# Nanobody variants against an HTH gntR-type domain-containing protein

The target was an HTH gntR-type domain-containing protein.

Target sequence: MEAIRPVRRTLLRDRAYEVIRDAIVGGELEPGAVVRDGELAERLGLSRAPVRQAFSRLVDEGLLESKPQSYTRVTPLLTADVRDAAAVVGALHELVTRTGVPRLTTEGVRAMRAANERFAAAVGAGDVDGALRADDALHDVLVEAAGNGAAAATIARYTPLIRRLERRRFGESSCRSAGLHERLIDACAAGDAEEAVRVTAEIWRTLADLADDD

Starting nanobody, numbered sequentially along the chain: QVQLVESGGGSVQAGGSLRLSCAASGKDLIIVGAGWFRQAPGKEREGVAALEVLTGSTYYADSVKGRFTVSLDNAKNTVYLQMNSLKPEDTALYYCAANLGYRNVNLKPSVYDYWGQGTQVTVSA

Predicted complex (target, then binder):
């Protein structure tokens, strides 16, 4: 008897989650804003169930907070929480860099360079969303090459918290990141995992430094 | 692929009303930002009205504020522009625009990824 394989499809709760997450990260849903699943469901043209499921995931991930029988709202942007998230994400990026560089293909290096070109173009155009998407694409090459699903999932869980602050301070981070991207890619092209890890650590330390102050 | 098709344009006398519709079609479509733009002969395209879906925030050009209303029926994937108290200077080709991914929604064309081909509105004195 052959095993039945499930059909993959995009679930409405996943689409609702992504839309709401991105609005929180982008600041359209501001810190402290009260959100209601019925209102958002109506606005998005969805039933309440997928929106409620998205809310549950966003609460678990620290982007929403819920007081039972009271309110659900966008969490405040706390620099200590960002610093803690950056430390965890940074450590995991070091791990995936160490294991991913030996597995990286020539196509992988080319993809990193192409992503960095998009990053530079977006920075020059003042396109913050484009720059952050290109930054994600650059680092995702190493995440994919490492093949560590647990690391990938944990990075994905905490990265939005970091992006909330990074968007606010984009000018500071973009200057430092541009030089470090080139060093990382060069180390990857040379197969120099030790240097790639050192540059990765510097990148994420720089992002953690954005959380110092205020 | 996302397609936007405007309808409801036409000719009216000054003081009249029109309602424009913009039907959006596409796979797994959730509209998160919608806008209406217009271009009169010899002028640049200008933003008329915009709606940020998740917050419900609306934006209007000063020249139409109080006369025009933007809305969205996400169940029908249709964006509307209700135009009241029309004036001859409202004569233009009207375009629908939409976003499926997040950007700050406003009256600038650069924030919209998808555009219709336009519908003509003519207001006679």
């Amino acid at each position: 008897m052959e095993a039945i394989r499930p059909v993959r499809r995009t679930l409405l709760r996943d689409r609702a989650y992504e839309v709401i997450r991105d609005a929180i990260v982008g600041g359209e849903l501001e810190p402290g804003a009260v959100v209601r699943d019925g209102e958002l469901a109506e606005r998005l043209g969805l039933s309440r169930a997928p929106v409620r499921q998205a809310f549950s995931r966003l609460v678990d991930e620290g982007l929403l907070e819920s007081k039972p029988q009271s309110y659900t709202r966008v969490t405040p942007l706390l620099t200590a929480d960002v610093r803690d998230a950056a430390a965890v994400v940074g450590a995991l990026h070091e791990l995936v860099t160490r294991t991913g560089v030996p597995r990286l293909t020539t196509e992988g290096v080319r993809a990193m360079r192409a992503a960095n070109e998009r990053f530079a173009a977006a920075v020059g155009a003042g396109d913050v969303d484009g720059a952050l998407r290109a930054d994600d694409a650059l680092h995702d090459v190493l995440v994919e090459a490492a093949g560590n699903g647990a690391a990938a999932a944990t990075i994905a869980r905490y990265t939005p918290l970091i992006r909330r602050l990074e968007r606010r301070r984009f000018g500071e981070s973009s200057c430092r990141s541009a030089g470090l991207h080139e060093r990382l890619i060069d180390a990857c092209a040379a197969g120099d995992a030790e240097e790639a890890v050192r540059v990765t650590a510097e990148i994420w330390r720089t992002l953690a430094d954005l959380a110092d102050d205020d | 692929q996302v397609q936007l098709v405007e309808s409801g344009g036409g000719s009216v006398q000054a003081g009249g009303s029109l309602r424009l519709s913009c039907a959006a079609s596409g796979k797994d479509l959730i509209i998160v930002g919608a806008g209406w733009f217009r271009q009169a002969p010899g002028k640049e395209r200008e933003g008329v009205a915009a709606l940020e879906v998740l917050t419900g925030s609306t934006y209007y050009a000063d020249s139409v504020k109080g006369r025009f209303t933007v809305s969205l029926d996400n169940a029908k994937n249709t964006v509307y522009l209700q135009m009241n108290s029309l004036k001859p200077e409202d004569t233009a080709l009207y375009y629908c625009a939409a976003n499926l991914g997040y950007r700050n929604v406003n009256l600038k064309p650069s924030v919209y990824d998808y555009w219709g081909q336009g519908t003509q509105v003519t207001v006679s004195a």

Nothing was tested at the bench: all structures and outcomes were computed predictions.

## 1. T55Y

With T55Y in CDR2, the nanobody ranked far worse than the starting design. T55 had made a backbone hydrogen bond with target R43, whereas the variant could not be placed reliably on the target. The ring may have been too bulky for a site occupied by a small polar residue.

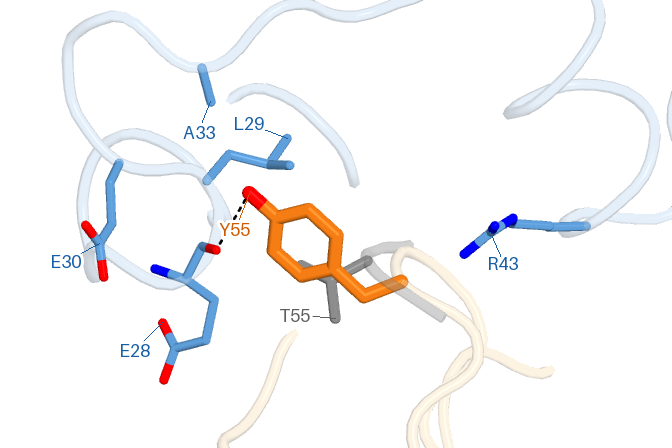
T55Y with the old side chain in gray, the new one in orange, and target E28, L29, E30, A33 and R43 in blue. Dashes in these pictures mark polar contacts in a single prediction; the description keeps to bonds found in a majority of the models.

## 2. D28L, I30L and L54E

Combining D28L and I30L in CDR1 with L54E in CDR2 also ranked far worse than the start. Binder D28 had only grazed the target, but I30 had rested against target R15, L44 and L46, and L54 against target V19 and L44. No dependable arrangement emerged. Putting a charged glutamate on that hydrophobic surface was a plausible cost, although no mutation was isolated.

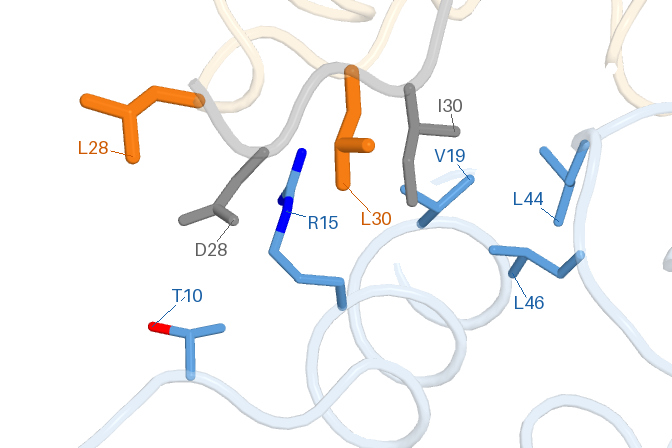
I30L and D28L overlaid on the earlier design's pose, with target T10, R15, V19, L44 and L46.

## 3. I30Y

I30Y alone ranked far worse, leaving the starting design as the running best. The predicted complex was too uncertain to assign new contacts. The surface formed by target R15, L44 and L46 probably suited a compact aliphatic side chain better than a broad phenol ring.

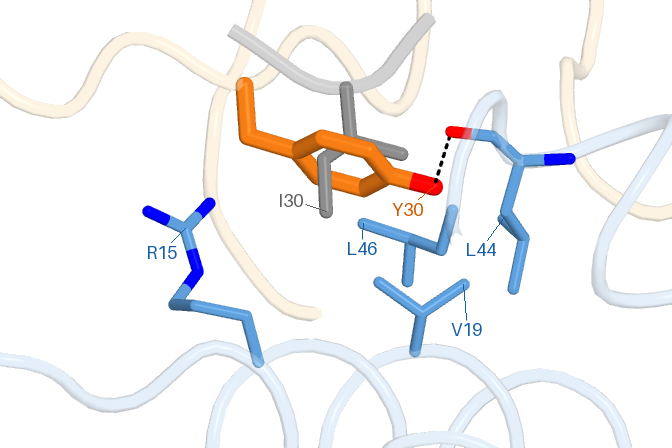
I30Y beside target R15, V19, L44 and L46.

## 4. N104K

The CDR3 mutation N104K left the ranking essentially unchanged and was not kept. Asparagine had scarcely reached target E28, while the longer lysine lay against it. Despite their opposite charges, no salt bridge was seen.

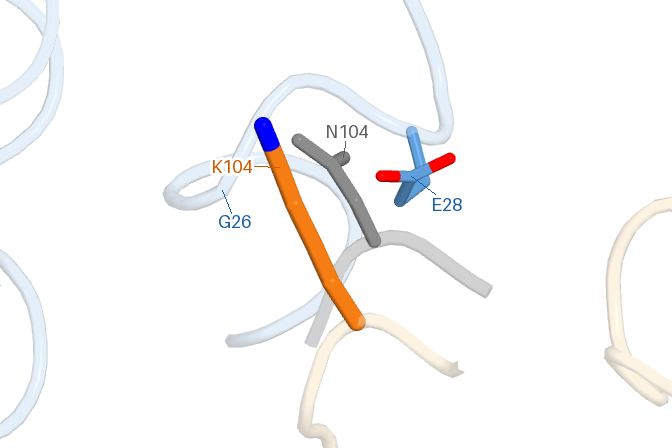
N104K near target G26 and E28.

## 5. E52Q

E52Q in CDR2 ranked better and became the running best. Binder E52 had pressed against target E28, bringing two negative charges together. Glutamine, similar in size but neutral, preserved the contact, so the gain most likely came from relieving repulsion without sacrificing packing.

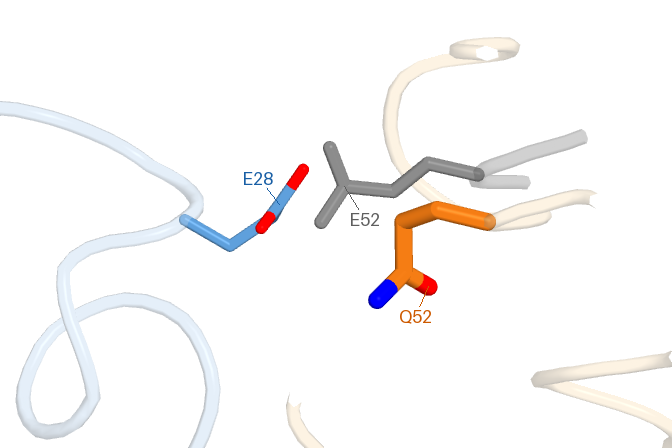
E52Q next to target E28.

## 6. T55D, G56V and Y102L

Adding T55D and G56V in CDR2 and Y102L in CDR3 gave a variant that ranked far worse than the E52Q design. In that design, T55 hydrogen-bonded to target E28. Aspartate made a backbone hydrogen bond there, but set a negative charge beside it and lost the backbone bond with target R43.

V56 gained packing against target R43, while L102 gave up the tyrosine's contacts with target D22, A23 and E28. Renewed repulsion and lost aromatic packing may both have contributed.

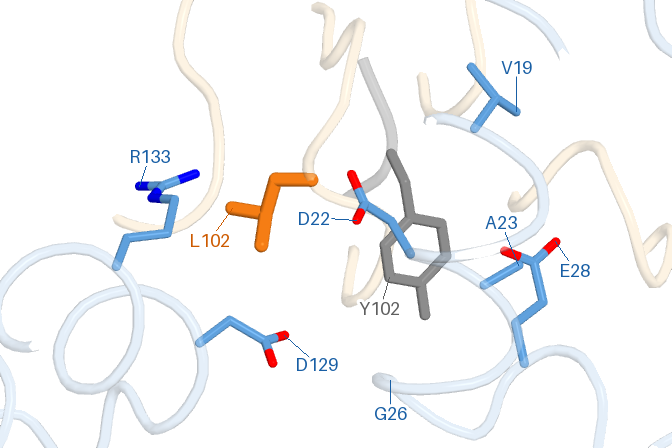
Y102L with target V19, D22, A23, G26, E28, D129 and R133.

## 7. I30R

I30R ranked far worse than the running best. Arginine lost the isoleucine's fit against target R15, L44 and L46 and only skimmed target L44 and G45. A long cation was presumably ill suited to a hydrophobic patch bordered by another arginine. A new salt bridge between binder R103 and target D127 did not compensate.

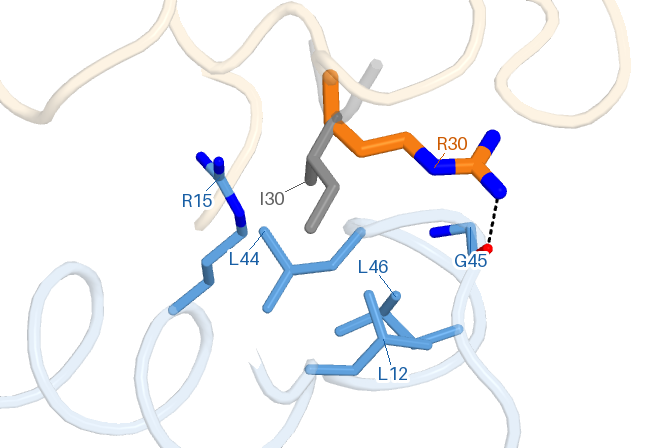
I30R with target L12, R15, L44, G45 and L46.

## 8. L54I

The L54I variant ranked about level with the running best and was set aside. Isoleucine retained contact with target V19 and the backbone hydrogen bond with target R43, while exchanging target L44 for A23 and L29. Binder T55 lost its hydrogen bond to target E28. The gains and losses appeared to balance.

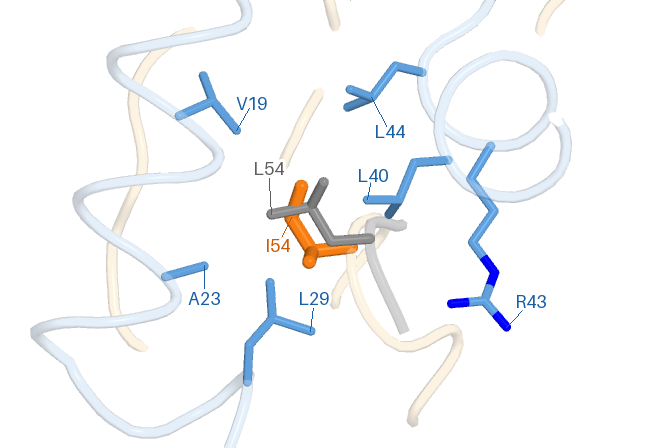
L54I among target V19, A23, L29, L40, R43 and L44.

## 9. N104Y

Introducing N104Y made the design rank worse. Like asparagine, tyrosine made only marginal contact with target E28 and D129, so its own contacts did not explain the decline. The hydrogen bond from binder T55 to target E28 disappeared, but L54I had lost it too without a net penalty.

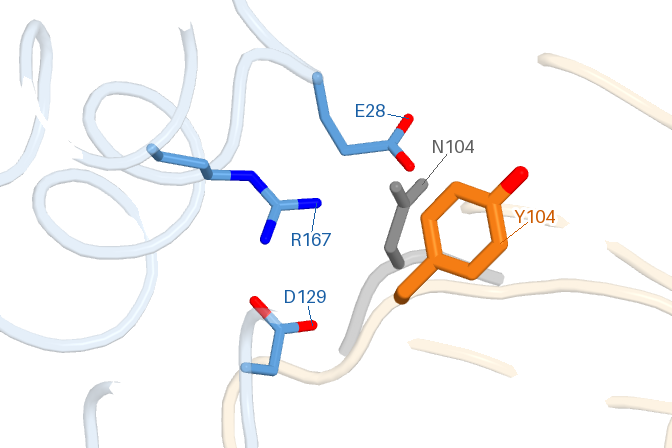
N104Y near target E28, D129 and R167.

## 10. G56L, L100N and N104R

Together, G56L in CDR2 and L100N and N104R in CDR3 ranked better, and all three joined E52Q in the running best. Each replaced a glancing contact with a definite one. L56 leaned on target R43, and N100 hydrogen-bonded to target R15. R104 formed a salt bridge with target E28 and a hydrogen bond to the backbone of target G26, although it also approached the like-charged target R167.

Elsewhere, binder D28 gained packing against target T10, binder I30 traded target L46 for V19, and binder T55 lost its backbone bond with target R43. This variant could not show which mutation supplied the benefit.

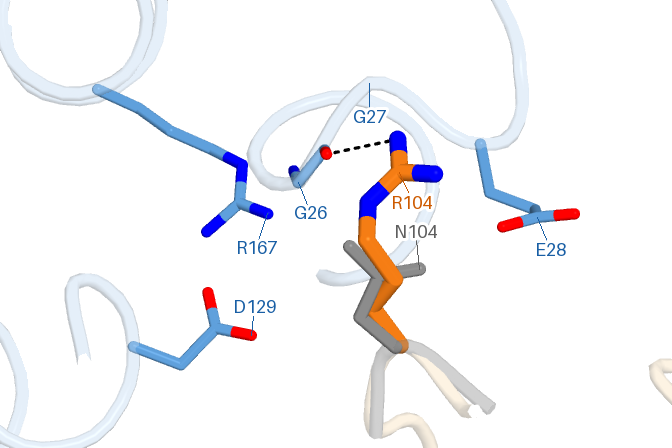
N104R with target G26, G27, E28, D129 and R167.

## 11. N100L

The reversion N100L made no appreciable difference, so the running best kept N100. Leucine could not form the hydrogen bond to target R15, and the CDR1 packing returned to its earlier pattern, with binder K27 now near the like-charged target R9. The hydrogen bond therefore seemed unnecessary for the preceding gain.

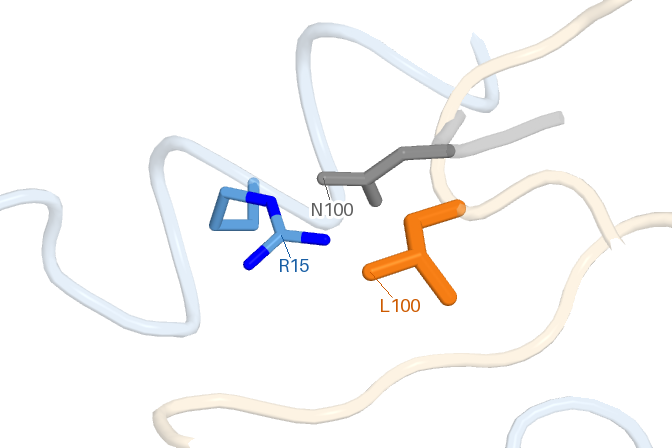
N100L beside target R15.

## 12. L54K, L56D and Y102N

A variant carrying L54K, L56D and Y102N ranked far worse. It had no trustworthy placement on the target. The original side chains had covered target L44, target R43 and the target D22/A23/E28 patch, respectively. Replacing all three with charged or polar groups probably removed too much nonpolar packing, though their separate costs were unresolved.

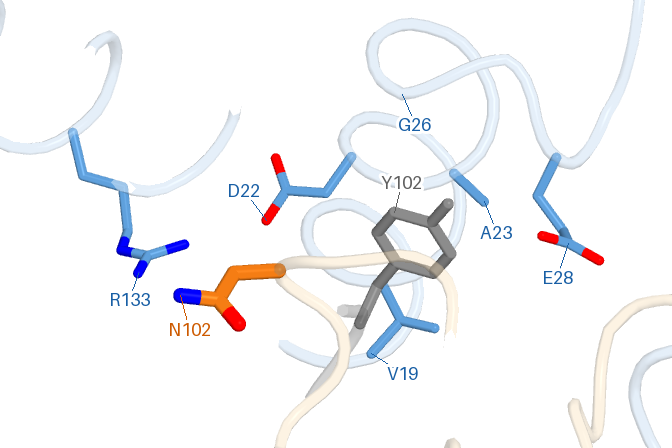
Y102N overlaid on the earlier design's pose, with target V19, D22, A23, G26, E28 and R133.

## 13. T55Y

Applied to the current running best, T55Y ranked worse. Tyrosine still touched target E28 but lacked the threonine's hydrogen bond to it, and binder Y102 lost its contact with the same glutamate. As in the first variant, the result suggested that a large ring fitted poorly here.

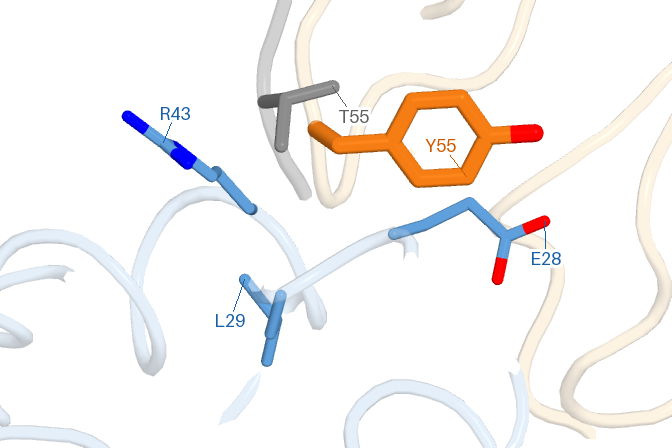
T55Y with target E28, L29 and R43.

## 14. R104S

R104S ranked on a par with the running best and was not adopted. Serine gave up the bonds to target E28 and G26, but avoided the like charge of target R167 and hydrogen-bonded to target D129. Binder I30 and Y102 gained packing against target L46 and G26, respectively, and binder R103 formed a salt bridge with target D127. These changes may have offset the losses.

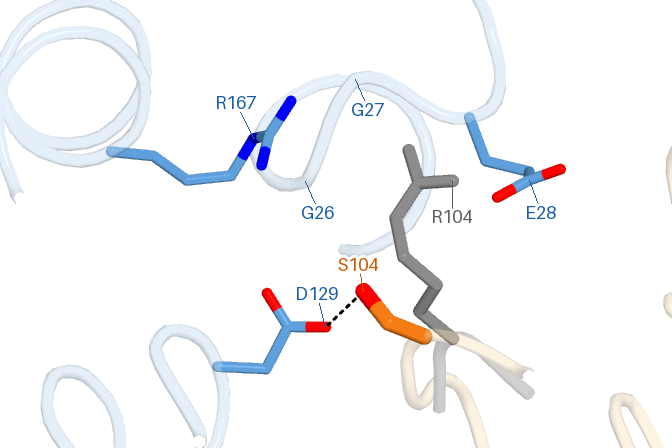
R104S with target G26, G27, E28, D129 and R167.

## 15. L54I

In the newer background, L54I again left the ranking about the same, and leucine stayed. Isoleucine contacted target A23, E28, L29 and L40 in place of L44 and preserved the backbone hydrogen bond with target R43. Binder R104 added a salt bridge with target D129. Either branched hydrophobic side chain appeared to suit this position.

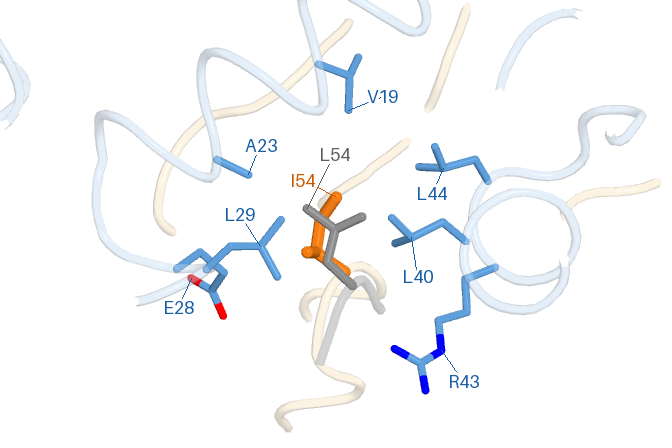
L54I among target V19, A23, E28, L29, L40, R43 and L44.

## 16. V32W, Q52H and L56E

With V32W in CDR1 and Q52H and L56E in CDR2, the design ranked far worse. The original residues had rested on target V19, E28 and R43, respectively, but the variant yielded no credible complex for comparison. Crowding by tryptophan was one possible cause, which could not be separated from the other changes.

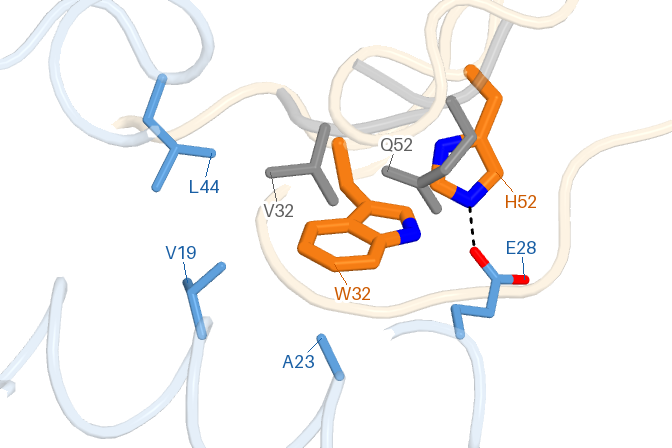
V32W and Q52H with target V19, A23, E28 and L44.

## 17. L56G, Y102S and R104S

The combination of L56G, Y102S and R104S ranked worse than the running best. G56 hardly reached target R43, and S102 lost the ring's packing against target D22, A23 and E28. S104 hydrogen-bonded to target E28, while binder T55 ceased to. Because R104S alone had been tolerated, the shortening at position 56, 102 or both was the likelier cause.

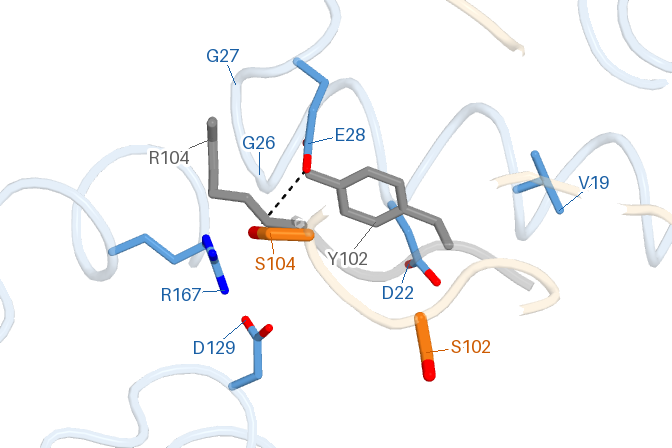
Y102S and R104S with target V19, D22, G26, G27, E28, D129 and R167.

## 18. Q52N, L56G and R103Y

Q52N, L56G and the CDR3 mutation R103Y together ranked far worse. N52 hydrogen-bonded to target E28, and Y103 removed a positive charge near target R133 while making little contact itself. However, G56 lost packing against target R43, binder T55 lost its bond to target E28, and binder Y102 no longer rested on target A23 and E28. These combined losses probably outweighed any relief from repulsion.

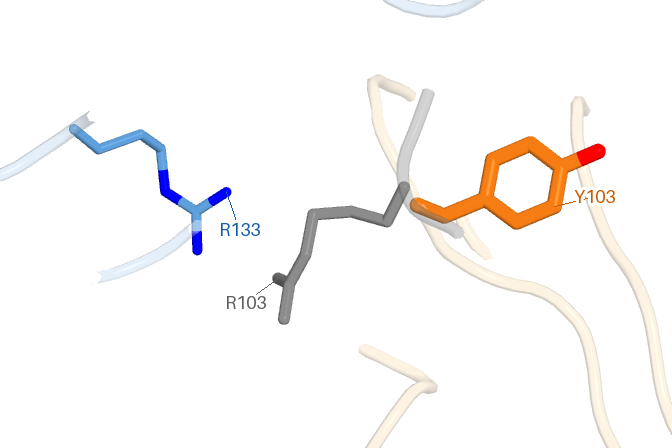
R103Y near target R133.

## The best design and what the target favored

The overall best was variant 10, carrying E52Q, G56L, L100N and N104R. It ranked far better than the start, and its interface was predicted with moderate confidence.

Final sequence: QVQLVESGGGSVQAGGSLRLSCAASGKDLIIVGAGWFRQAPGKEREGVAALQVLTLSTYYADSVKGRFTVSLDNAKNTVYLQMNSLKPEDTALYYCAANNGYRRVNLKPSVYDYWGQGTQVTVSA

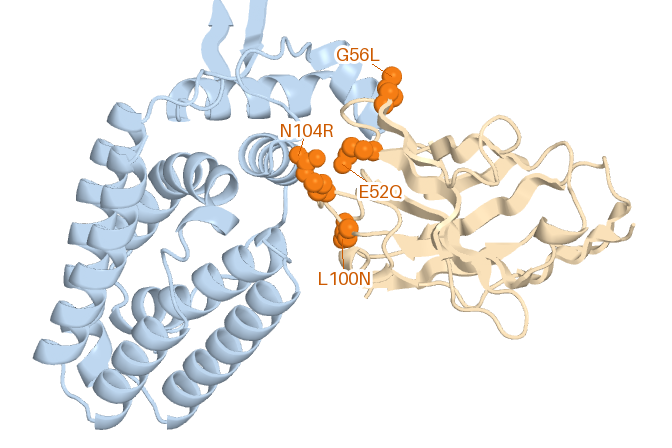
The whole final complex, with the target in pale blue, the binder in pale orange and side chains that differ from the start as orange spheres.

The predictions favored aliphatic side chains over the target surface formed by R15, V19, R43 and L44. Binder I30, V32, V53, L54 and L56 supplied them, supported by a hydrogen bond from framework N74 to the backbone of target R43. Position 30 preferred isoleucine to tyrosine or arginine, while position 54 accepted leucine or isoleucine.

Around target E28, the predictions favored neutral glutamine at binder position 52, small hydrogen-bonding threonine at 55 and an aromatic ring at 102. Only E52Q improved the ranking as a single mutation, and the case for V32, L56 and Y102 rested on combined changes. Position 100 tolerated asparagine or leucine, and position 104 accepted several polar or basic residues but fared worse with tyrosine.

The features to avoid, according to these predictions, were acidic side chains beside target E28, bulky rings at binder positions 30 and 55, and the replacement of several packing residues with small or charged ones.